A surface that mixes exposed charges with hydrophobic side chains poses a problem of balance: a binder must cover the greasy patches without stranding the polar groups between them. The site on this target, a DUF5655 domain-containing protein from unclassified Candidatus Bathyarchaeota, was such a surface, formed by a helix and the strands beside it. The binder was a 124-residue nanobody. All structures and binding effects described here were predicted from computer models, and none was measured.

Target sequence: MRERLESLLERYSDIIASVEEFSLVERPGVAVLRLKLNLRDASTLYIREIWVRGRLEAYSYYRIVEGEVSEGWNNARHHPDIRTFPHHKHVGGRVEPLETPSLEAFLEAVRRALEDQAGEVRDRS

Starting nanobody: QVQLVESGGSLVQPGGSLRLSCAASGRTLLIKSMGWFRQAPGKEREFVAAIDLSGGTTNYADSAKGRFTLSRDNTKNTVYLQMNSLKPDDTAVYYCAARNALRRRSGLGDMDYWGQGTQVTVSS

The two are predicted to dock like this:
């Protein structure tokens, strides 16, 4: 677990400013991860994972911009009508299908969003 | 991993000033905080100063307050200890130390990474 997180932090060091909070509780067959990251644009990532017998049982990946949810991925069983149930993402107040849920894919989506934001600021100035 | 390299230790006269540097290299996002400890001959290692790299909060030992200033170069993963009004009692080996962001810790004595130290000697 720690080696995976160290590798991800290195891979995404271009967008990550610091690790604000970290908690990993490991028991036989169960791991619970909580991670809070500060991004270089001053937004925050909230990451939670529950692993059961080597499988990702539950996850929540949220980006918070100025106190508001910008994008959130989770598998809480609240949206039975979504094609990828229970996997879904929250974008712009909408619930959308999520085909390939992983922390790496979420970080890549965040990197892409930050690149688009930088392009918009440059165009307006 | 993380490597810490100190520099700037020297011989100075009482009342003089000295600036120590600590450069961090490797996986520096793993660093939660960086700081300085010192050890005089025959004494236990003692805390001097530390800075939390996410919030920038600094803490100083009572012996350092008002004389020593800890600062950071955001672009180089480097911290500096500016030491003014040096006294013979400040003679020690000064160690840079850092705390890992992915490990649970309590107290300032639980540092994960240590430099090799730099000698500071205050003598006339």
């Amino acid at each position: 677990m720690r080696e995976r997180l160290e590798s991800l932090l290195e891979r995404y060091s271009d967008i990550i400013a610091s690790v604000e909070e970290f908690s990993l509780v490991e028991r036989p067959g169960v791991a619970v991860l909580r991670l809070k990251l500060n991004l270089r644009d001053a937004s925050t990532l909230y990451i939670r994972e529950i692993w059961v017998r080597g499988r990702l049982e539950a996850y929540s990946y949220y980006r918070i911009v100025e106190g508001e949810v910008s994008e959130g991925w989770n598998n809480a069983r609240h949206h039975p009508d979504i094609r990828t149930f229970p996997h879904h993402k929250h974008v712009g107040g909408r619930v959308e299908p999520l085909e390939t849920p992983s922390l790496e894919a979420f970080l890549e989506a965040v990197r892409r969003a930050l690149e688009d934001q930088a392009g918009e600021v440059r165009d307006r100035s | 991993q993380v490597q810490l390299v100190e520099s700037g230790g020297s011989l100075v006269q009482p009342g003089g000033s000295l600036r120590l540097s600590c450069a961090a290299s490797g996986r520096t996002l793993l660093i939660k905080s960086m700081g300085w400890f010192r050890q005089a001959p025959g004494k236990e290692r003692e805390f001097v100063a530390a800075i939390d790299l996410s919030g920038g909060t600094t803490n100083y030992a009572d012996s350092a307050k008002g004389r020593f200033t800890l600062s950071r170069d955001n672009t180089k993963n480097t911290v500096y200890l500016q030491m003014n009004s040096l006294k013979p009692d400040d003679t020690a080996v000064y160690y840079c130390a850092a705390r890992n962001a992915l490990r649970r810790r309590s107290g300032l004595g639980d540092m994960d990474y240590w430099g090799q130290g730099t000698q500071v000697t205050v003598s006339s």

Residues are numbered sequentially along each chain, without an antibody numbering scheme. In the starting model, the nanobody's CDR1 lay against the target helix. Its Arg27 formed salt bridges with the target's Glu6 and Glu10, Leu29 packed on Leu9, Ser13 and the loop residue Ile16, and Leu30 rested on Glu6. On the strand side, the binder's Lys32 hydrogen-bonded to the backbone of Val19 and Glu20, while Ser54 of CDR2 hydrogen-bonded to Glu20. From CDR3, Ala101 touched the target's Val19, and Leu102 packed among Leu5, Glu6, Leu9 and Phe22, with its backbone hydrogen-bonded to Arg2. Each step applied edits to the current lead, initially this design.

The first step combined R27Y, K32R and L102I, and versus the current lead it was predicted to bind far worse. No reliable pose emerged, so the new contacts were unknown. Tyrosine could not reproduce the salt bridges of Arg27, arginine changed the geometry of the Lys32 hydrogen-bond donor, and isoleucine moved the branch of Leu102 toward the backbone. Any of these might have been responsible.

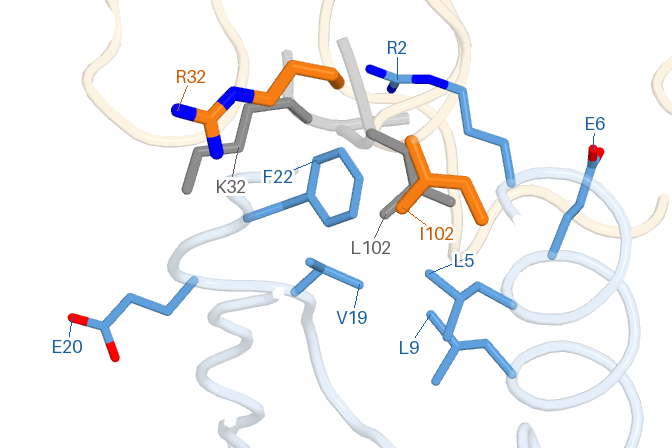
The L102I and K32R edits near target Arg2, Leu9, Val19, Glu20 and Phe22, with old side chains in gray, new ones in orange and target residues in blue. Here and below, any dashes link polar atoms that lie close in one sampled model; the discussion ignores those that don't recur across predictions.

With S54R, A101V and L102D, predicted target engagement was greatly reduced, and again the complex could not be modelled with confidence. Aspartate at binder position 102 would have placed a negative charge among hydrophobic target residues and beside Glu6, a plausible liability. However, the larger side chains facing Glu20 and Val19 could also have contributed.

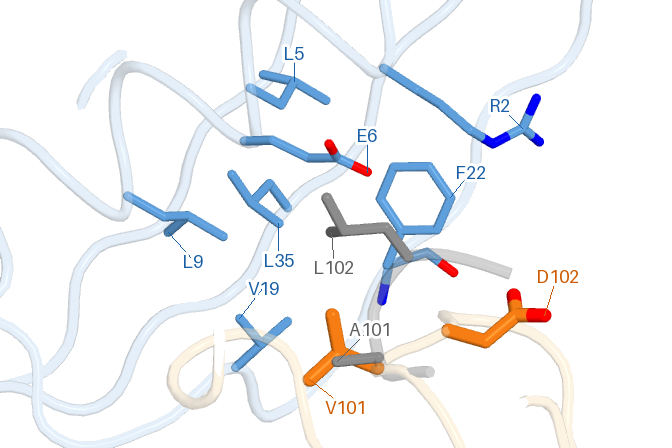
The L102D and A101V edits laid onto the earlier design's pose, near target Leu5, Glu6, Leu9, Val19 and Phe22.

The variant carrying L29I, L30Y and K32I, modelled with the target, was seemingly a far weaker binder. It too lacked a dependable pose. Isoleucine could not make the side-chain hydrogen bonds of Lys32, and the other edits reshaped two CDR1 residues that had packed on the helix. Their separate effects remained unresolved.

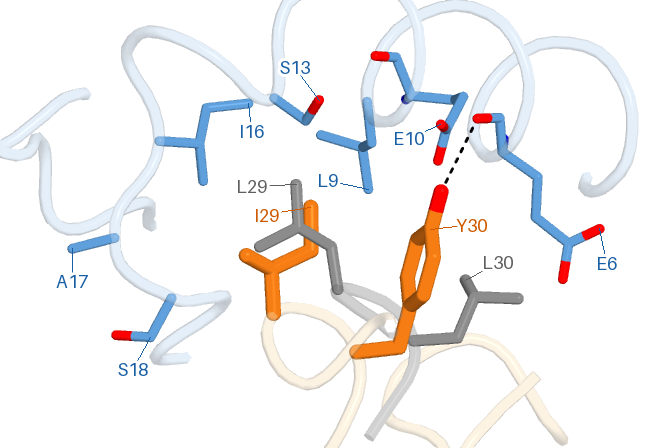
The L29I and L30Y edits beside target Glu6, Leu9, Glu10, Ser13 and Ile16.

Versus the current lead, still the starting design, L102M was predicted to bind worse. Methionine kept the backbone hydrogen bond to the target's Arg2 and the packing on Leu5, Glu6 and Phe22, but lost Leu9. The binder's Lys32 also gave up its bond to the Val19 backbone. Since both leucine and methionine are hydrophobic, the result suggested that shape mattered here, with compact leucine fitting better than a longer, more flexible chain.

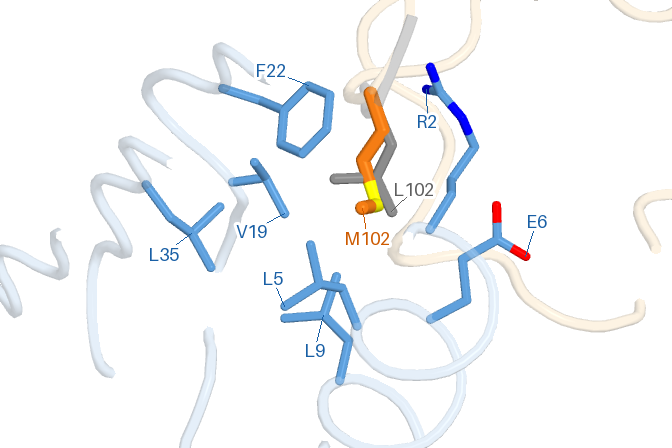
The L102M edit among target Arg2, Leu5, Glu6, Leu9 and Phe22.

The next step introduced L29Y, D52E and S54F, and predicted engagement improved. Tyr29 retained the packing on the target's Leu9 and Ser13, though not Ile16, and hydrogen-bonded to the backbone of Glu10. Its own backbone now paired with that of Val19. Phe54 exchanged the serine's hydrogen bond for packing across Ser18, Val19 and Glu20, while position 52 made no steady contact before or after.

Elsewhere, the binder's Arg27 and Leu30 lost their contacts with Glu6, and Lys32 lost its bond to Val19. The two aromatic rings may have more than repaid these losses by covering helix and strand, although this step could not apportion credit. The variant became the current lead.

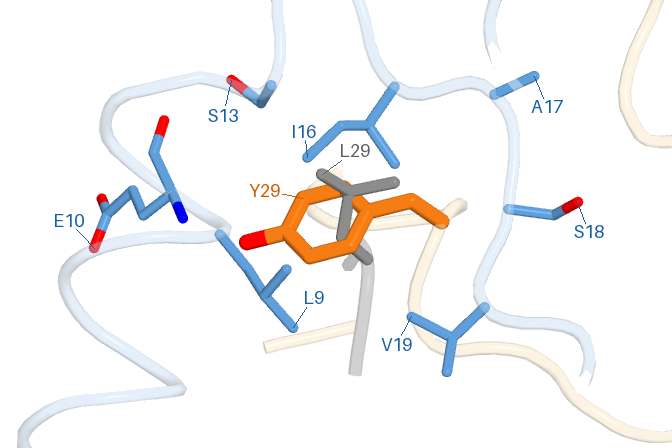
The L29Y edit beside target Leu9, Glu10, Ser13, Ile16 and Val19.

The Y29F variant was seemingly a weaker binder in the modelled complex. Phenylalanine kept the backbone pairing with the target's Val19 and extended its packing to Ile16, Ala17 and Ser18. Without a hydroxyl, however, it could not bond to the Glu10 backbone, and the binder's Phe54 also lost contact with Val19. Broader packing apparently did not compensate for the missing polar group.

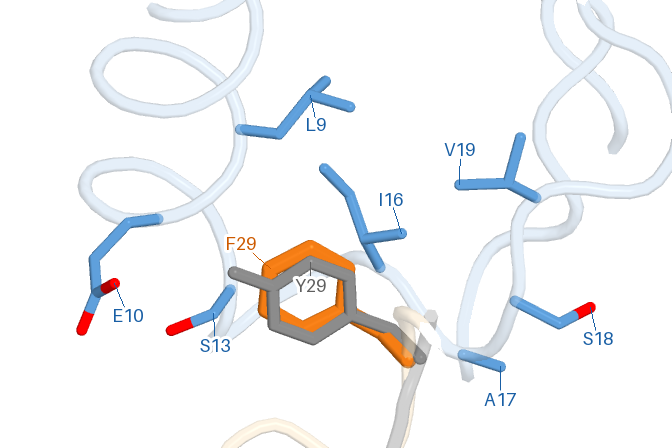
The Y29F edit beside target Leu9, Glu10, Ser13, Ile16, Ala17 and Ser18.

Versus the current lead, the combination of Y29W, F54S and L102K was predicted to bind far worse. No trustworthy pose was obtained. The edits enlarged the ring against the target helix, removed the ring from the strand, and directed a charge toward Leu9 and Phe22. With three contact points disturbed at once, none could be singled out.

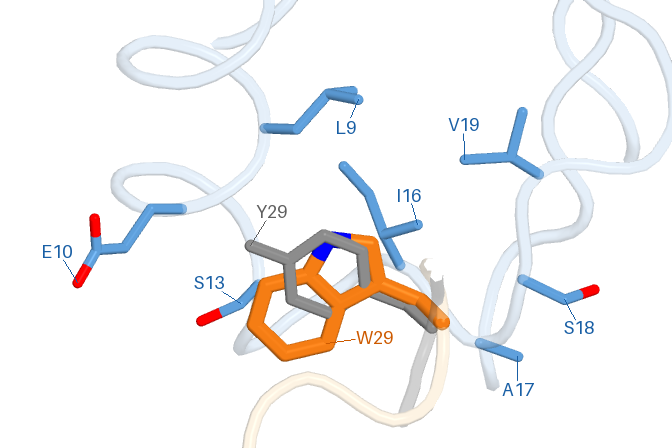
The Y29W edit laid onto the earlier design's pose, near target Leu9, Glu10, Ser13 and Val19.

The joint effect of L53R, R104D and S106T was an improvement in predicted engagement. In CDR2, Arg53 packed on the target's Ser18, where leucine had made no steady contact. In CDR3, Arg104 had only grazed the target's Leu24, and neither Asp104 nor Thr106 made a lasting contact. The long arginine side chain at position 53 offered the most visible explanation, but indirect effects from CDR3 were also possible. All three edits were carried forward.

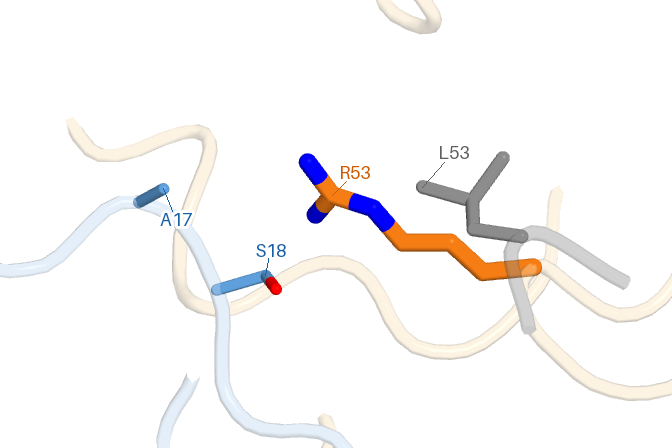
The L53R edit beside target Ala17 and Ser18.

Modelled with the target, the R105H variant was seemingly a stronger binder, and it became the current lead. Neither arginine nor histidine at this CDR3 position steadily touched the target, so the contacts did not explain the gain. A change in loop conformation or overall charge was conceivable.

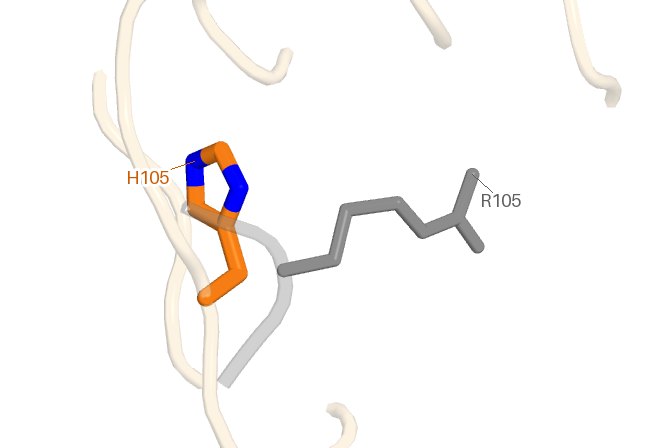
The R105H edit, with no target residue close enough to be drawn.

Versus this lead, D104E was predicted to bind about equally well. Aspartate had only brushed the target's Arg2, and glutamate made no steady contact. The binder's Tyr29 bond to the Glu10 backbone and Phe54 packing on Val19, both absent from the current lead's model, reappeared without net benefit. This peripheral position seemed indifferent to the length of its acid, and Asp104 was retained.

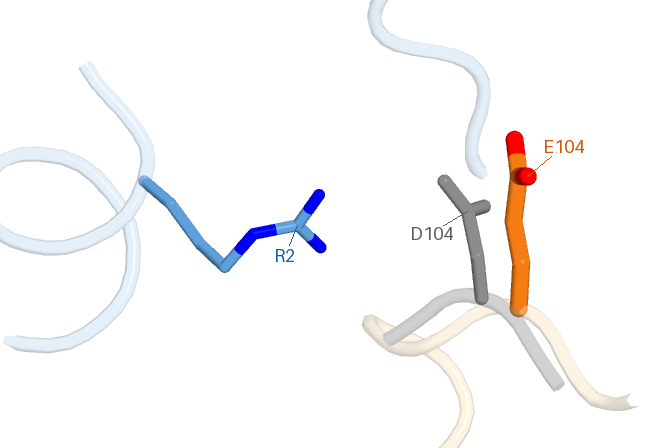
The D104E edit near target Arg2.

With F54N, R103T and M111F together, predicted engagement was reduced. Asn54 still packed on the target's Glu20 but no longer covered Ser18, which the binder's Arg53 now contacted. Position 103 remained at the fringe of Arg2, and position 111 had no steady contact in either form. Loss of the ring's broad face was the simplest interpretation, although the CDR3 edits could not be excluded.

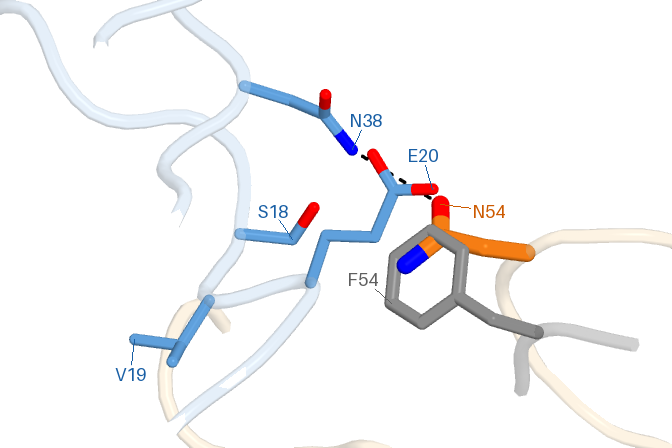
The F54N edit beside target Ser18, Val19, Glu20 and Asn38.

The variant with Y29Q, R53N and R103E appeared in the model to be a far weaker binder. Gln29 hydrogen-bonded to the target's Leu9 backbone, but lost the tyrosine's packing on Leu9, Ser13 and Ile16 and its backbone pairing with Val19. Asn53 only skimmed Ser18, and Glu103 brought a negative charge close to the target's Glu6. Lost packing and charge repulsion probably outweighed the contacts that Phe54 gained with Val19 and Asn38.

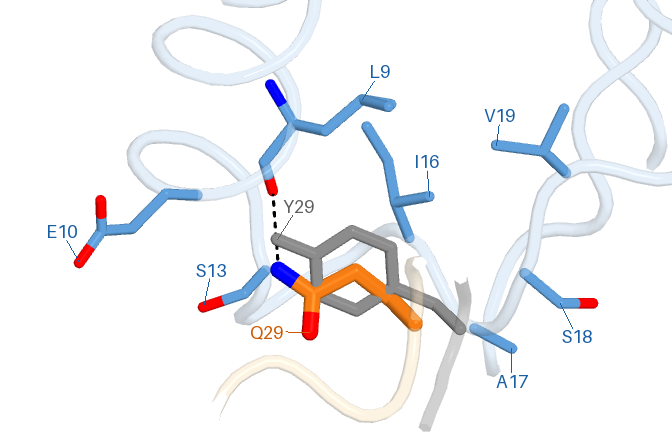
The Y29Q edit beside target Leu9, Ser13, Ile16 and Val19.

Versus the current lead, R27H, Y29L and L102M together were predicted to bind far worse. His27 still packed on the target's Glu10 but formed no salt bridge, and Leu29 lost Ser13 while keeping Leu9, Ile16 and the Val19 pairing. Met102 preserved all the leucine's contacts and added Leu5, so losing Leu9 was not an inevitable consequence of methionine. The binder's Leu30 gained packing on Glu6 and Glu10, and Arg53 bonded to the Ala17 backbone. These additions seemingly could not offset the combined loss of charge pairing, the aromatic ring and leucine's shape at 102.

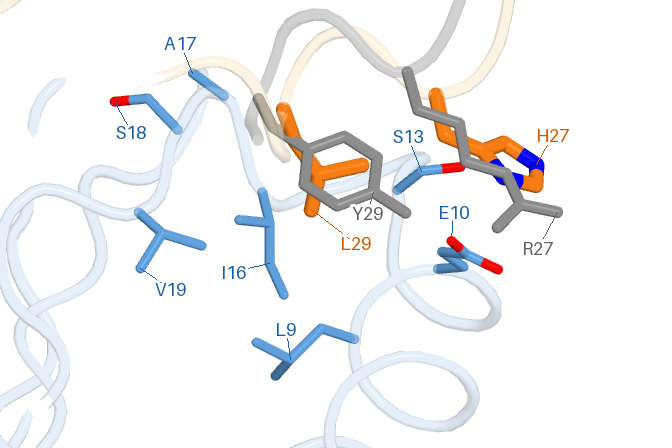
The Y29L and R27H edits near target Leu9, Glu10, Ser13, Ile16 and Val19.

The effect of R53M was a reduction in predicted engagement. Arginine had only lightly touched the target's Ala17 and Ser18 in the current lead, and methionine made no steady contact, although the binder's Phe54 regained Val19. This single edit supported a role for Arg53, perhaps through its reach or charge, but such faint contacts left the mechanism uncertain.

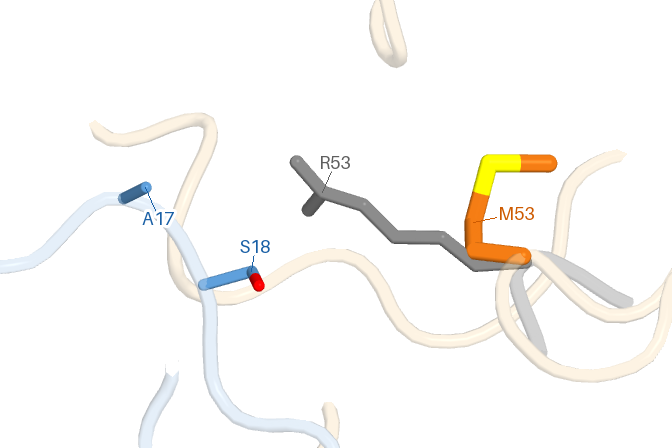
The R53M edit beside target Ala17 and Ser18.

The Y29F edit, now modelled on the current lead, again gave a seemingly weaker binder. Phenylalanine kept the packing on the target's Leu9, Ser13 and Ile16 and the pairing with Val19, and added packing on Glu10. Because tyrosine showed no bond to Glu10 in this lead, the contacts did not account for the difference. The repeated preference nevertheless pointed to the hydroxyl, possibly acting through an intermittent hydrogen bond.

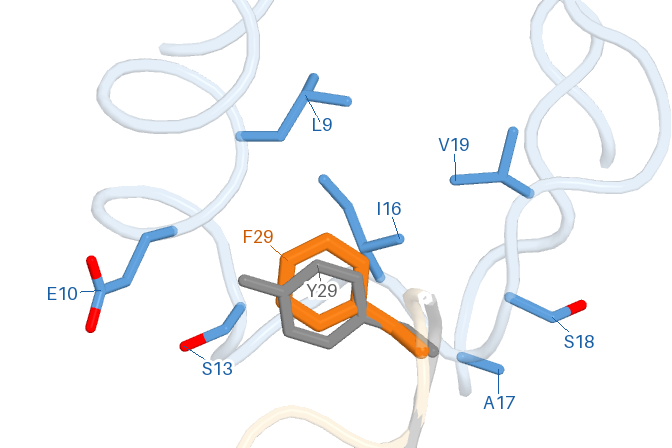
The Y29F edit near target Leu9, Glu10, Ser13, Ile16 and Val19.

Versus the current lead, F54Y was predicted to bind worse. Tyrosine kept the packing on the target's Ser18 and Glu20, added packing on Asn38, and hydrogen-bonded to both Ser18 and Asn38. The binder's Arg53 also packed on Ser18. These richer contacts did not explain the outcome, though the new bonds may have failed to repay the cost of stripping water from the polar groups.

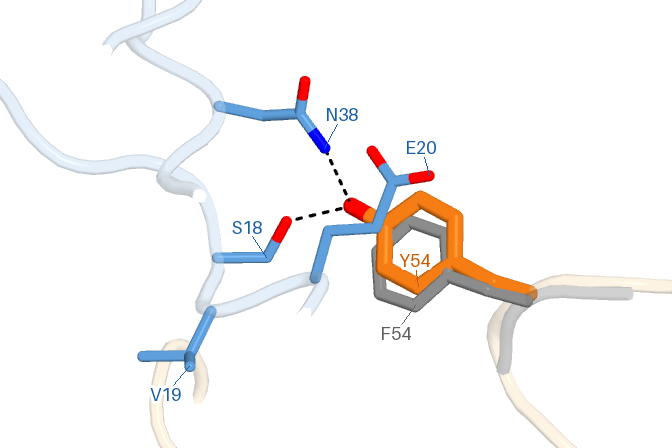
The F54Y edit beside target Ser18, Glu20 and Asn38.

The best design overall was therefore the lead established by R105H, which also carried L29Y, D52E, L53R, S54F, R104D and S106T. It was predicted to bind far better than the starting nanobody, with a confidently modelled interface.

Final nanobody: QVQLVESGGSLVQPGGSLRLSCAASGRTYLIKSMGWFRQAPGKEREFVAAIERFGGTTNYADSAKGRFTLSRDNTKNTVYLQMNSLKPDDTAVYYCAARNALRDHTGLGDMDYWGQGTQVTVSS

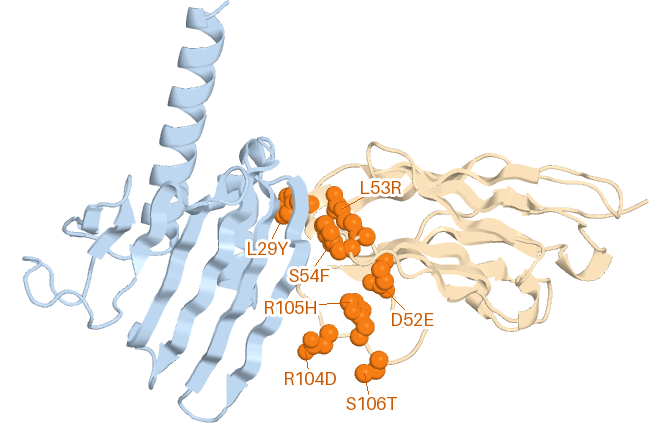
The whole final complex, with the target in pale blue, the binder in pale orange and side chains that differ from the start as orange spheres.

The predictions favored an interface carried by five binder positions. Arg27 supplied a positive charge for the target's Glu10. Tyr29 laid a hydroxyl-bearing ring on Leu9, Ser13 and Ile16 while its backbone paired with Val19, and Phe54 covered Ser18 and Glu20 with a plain aromatic ring. The small Ala101 rested on Val19, and Leu102 packed on Glu6, Leu9 and Phe22 with a backbone bond to Arg2. Single edits supported the choices at 29, 54 and 102, whereas 27 and 101 were only varied alongside others. At the margins, the predictions preferred arginine to methionine at 53 and histidine to arginine at 105, and accepted either acid at 104.

The models argued against phenylalanine at 29, tyrosine at 54 and methionine at 102, conservative as those edits appeared. With less certainty, they also disfavored a charge at 102, an acid at 103 near the target's Glu6, and smaller polar replacements for either aromatic ring.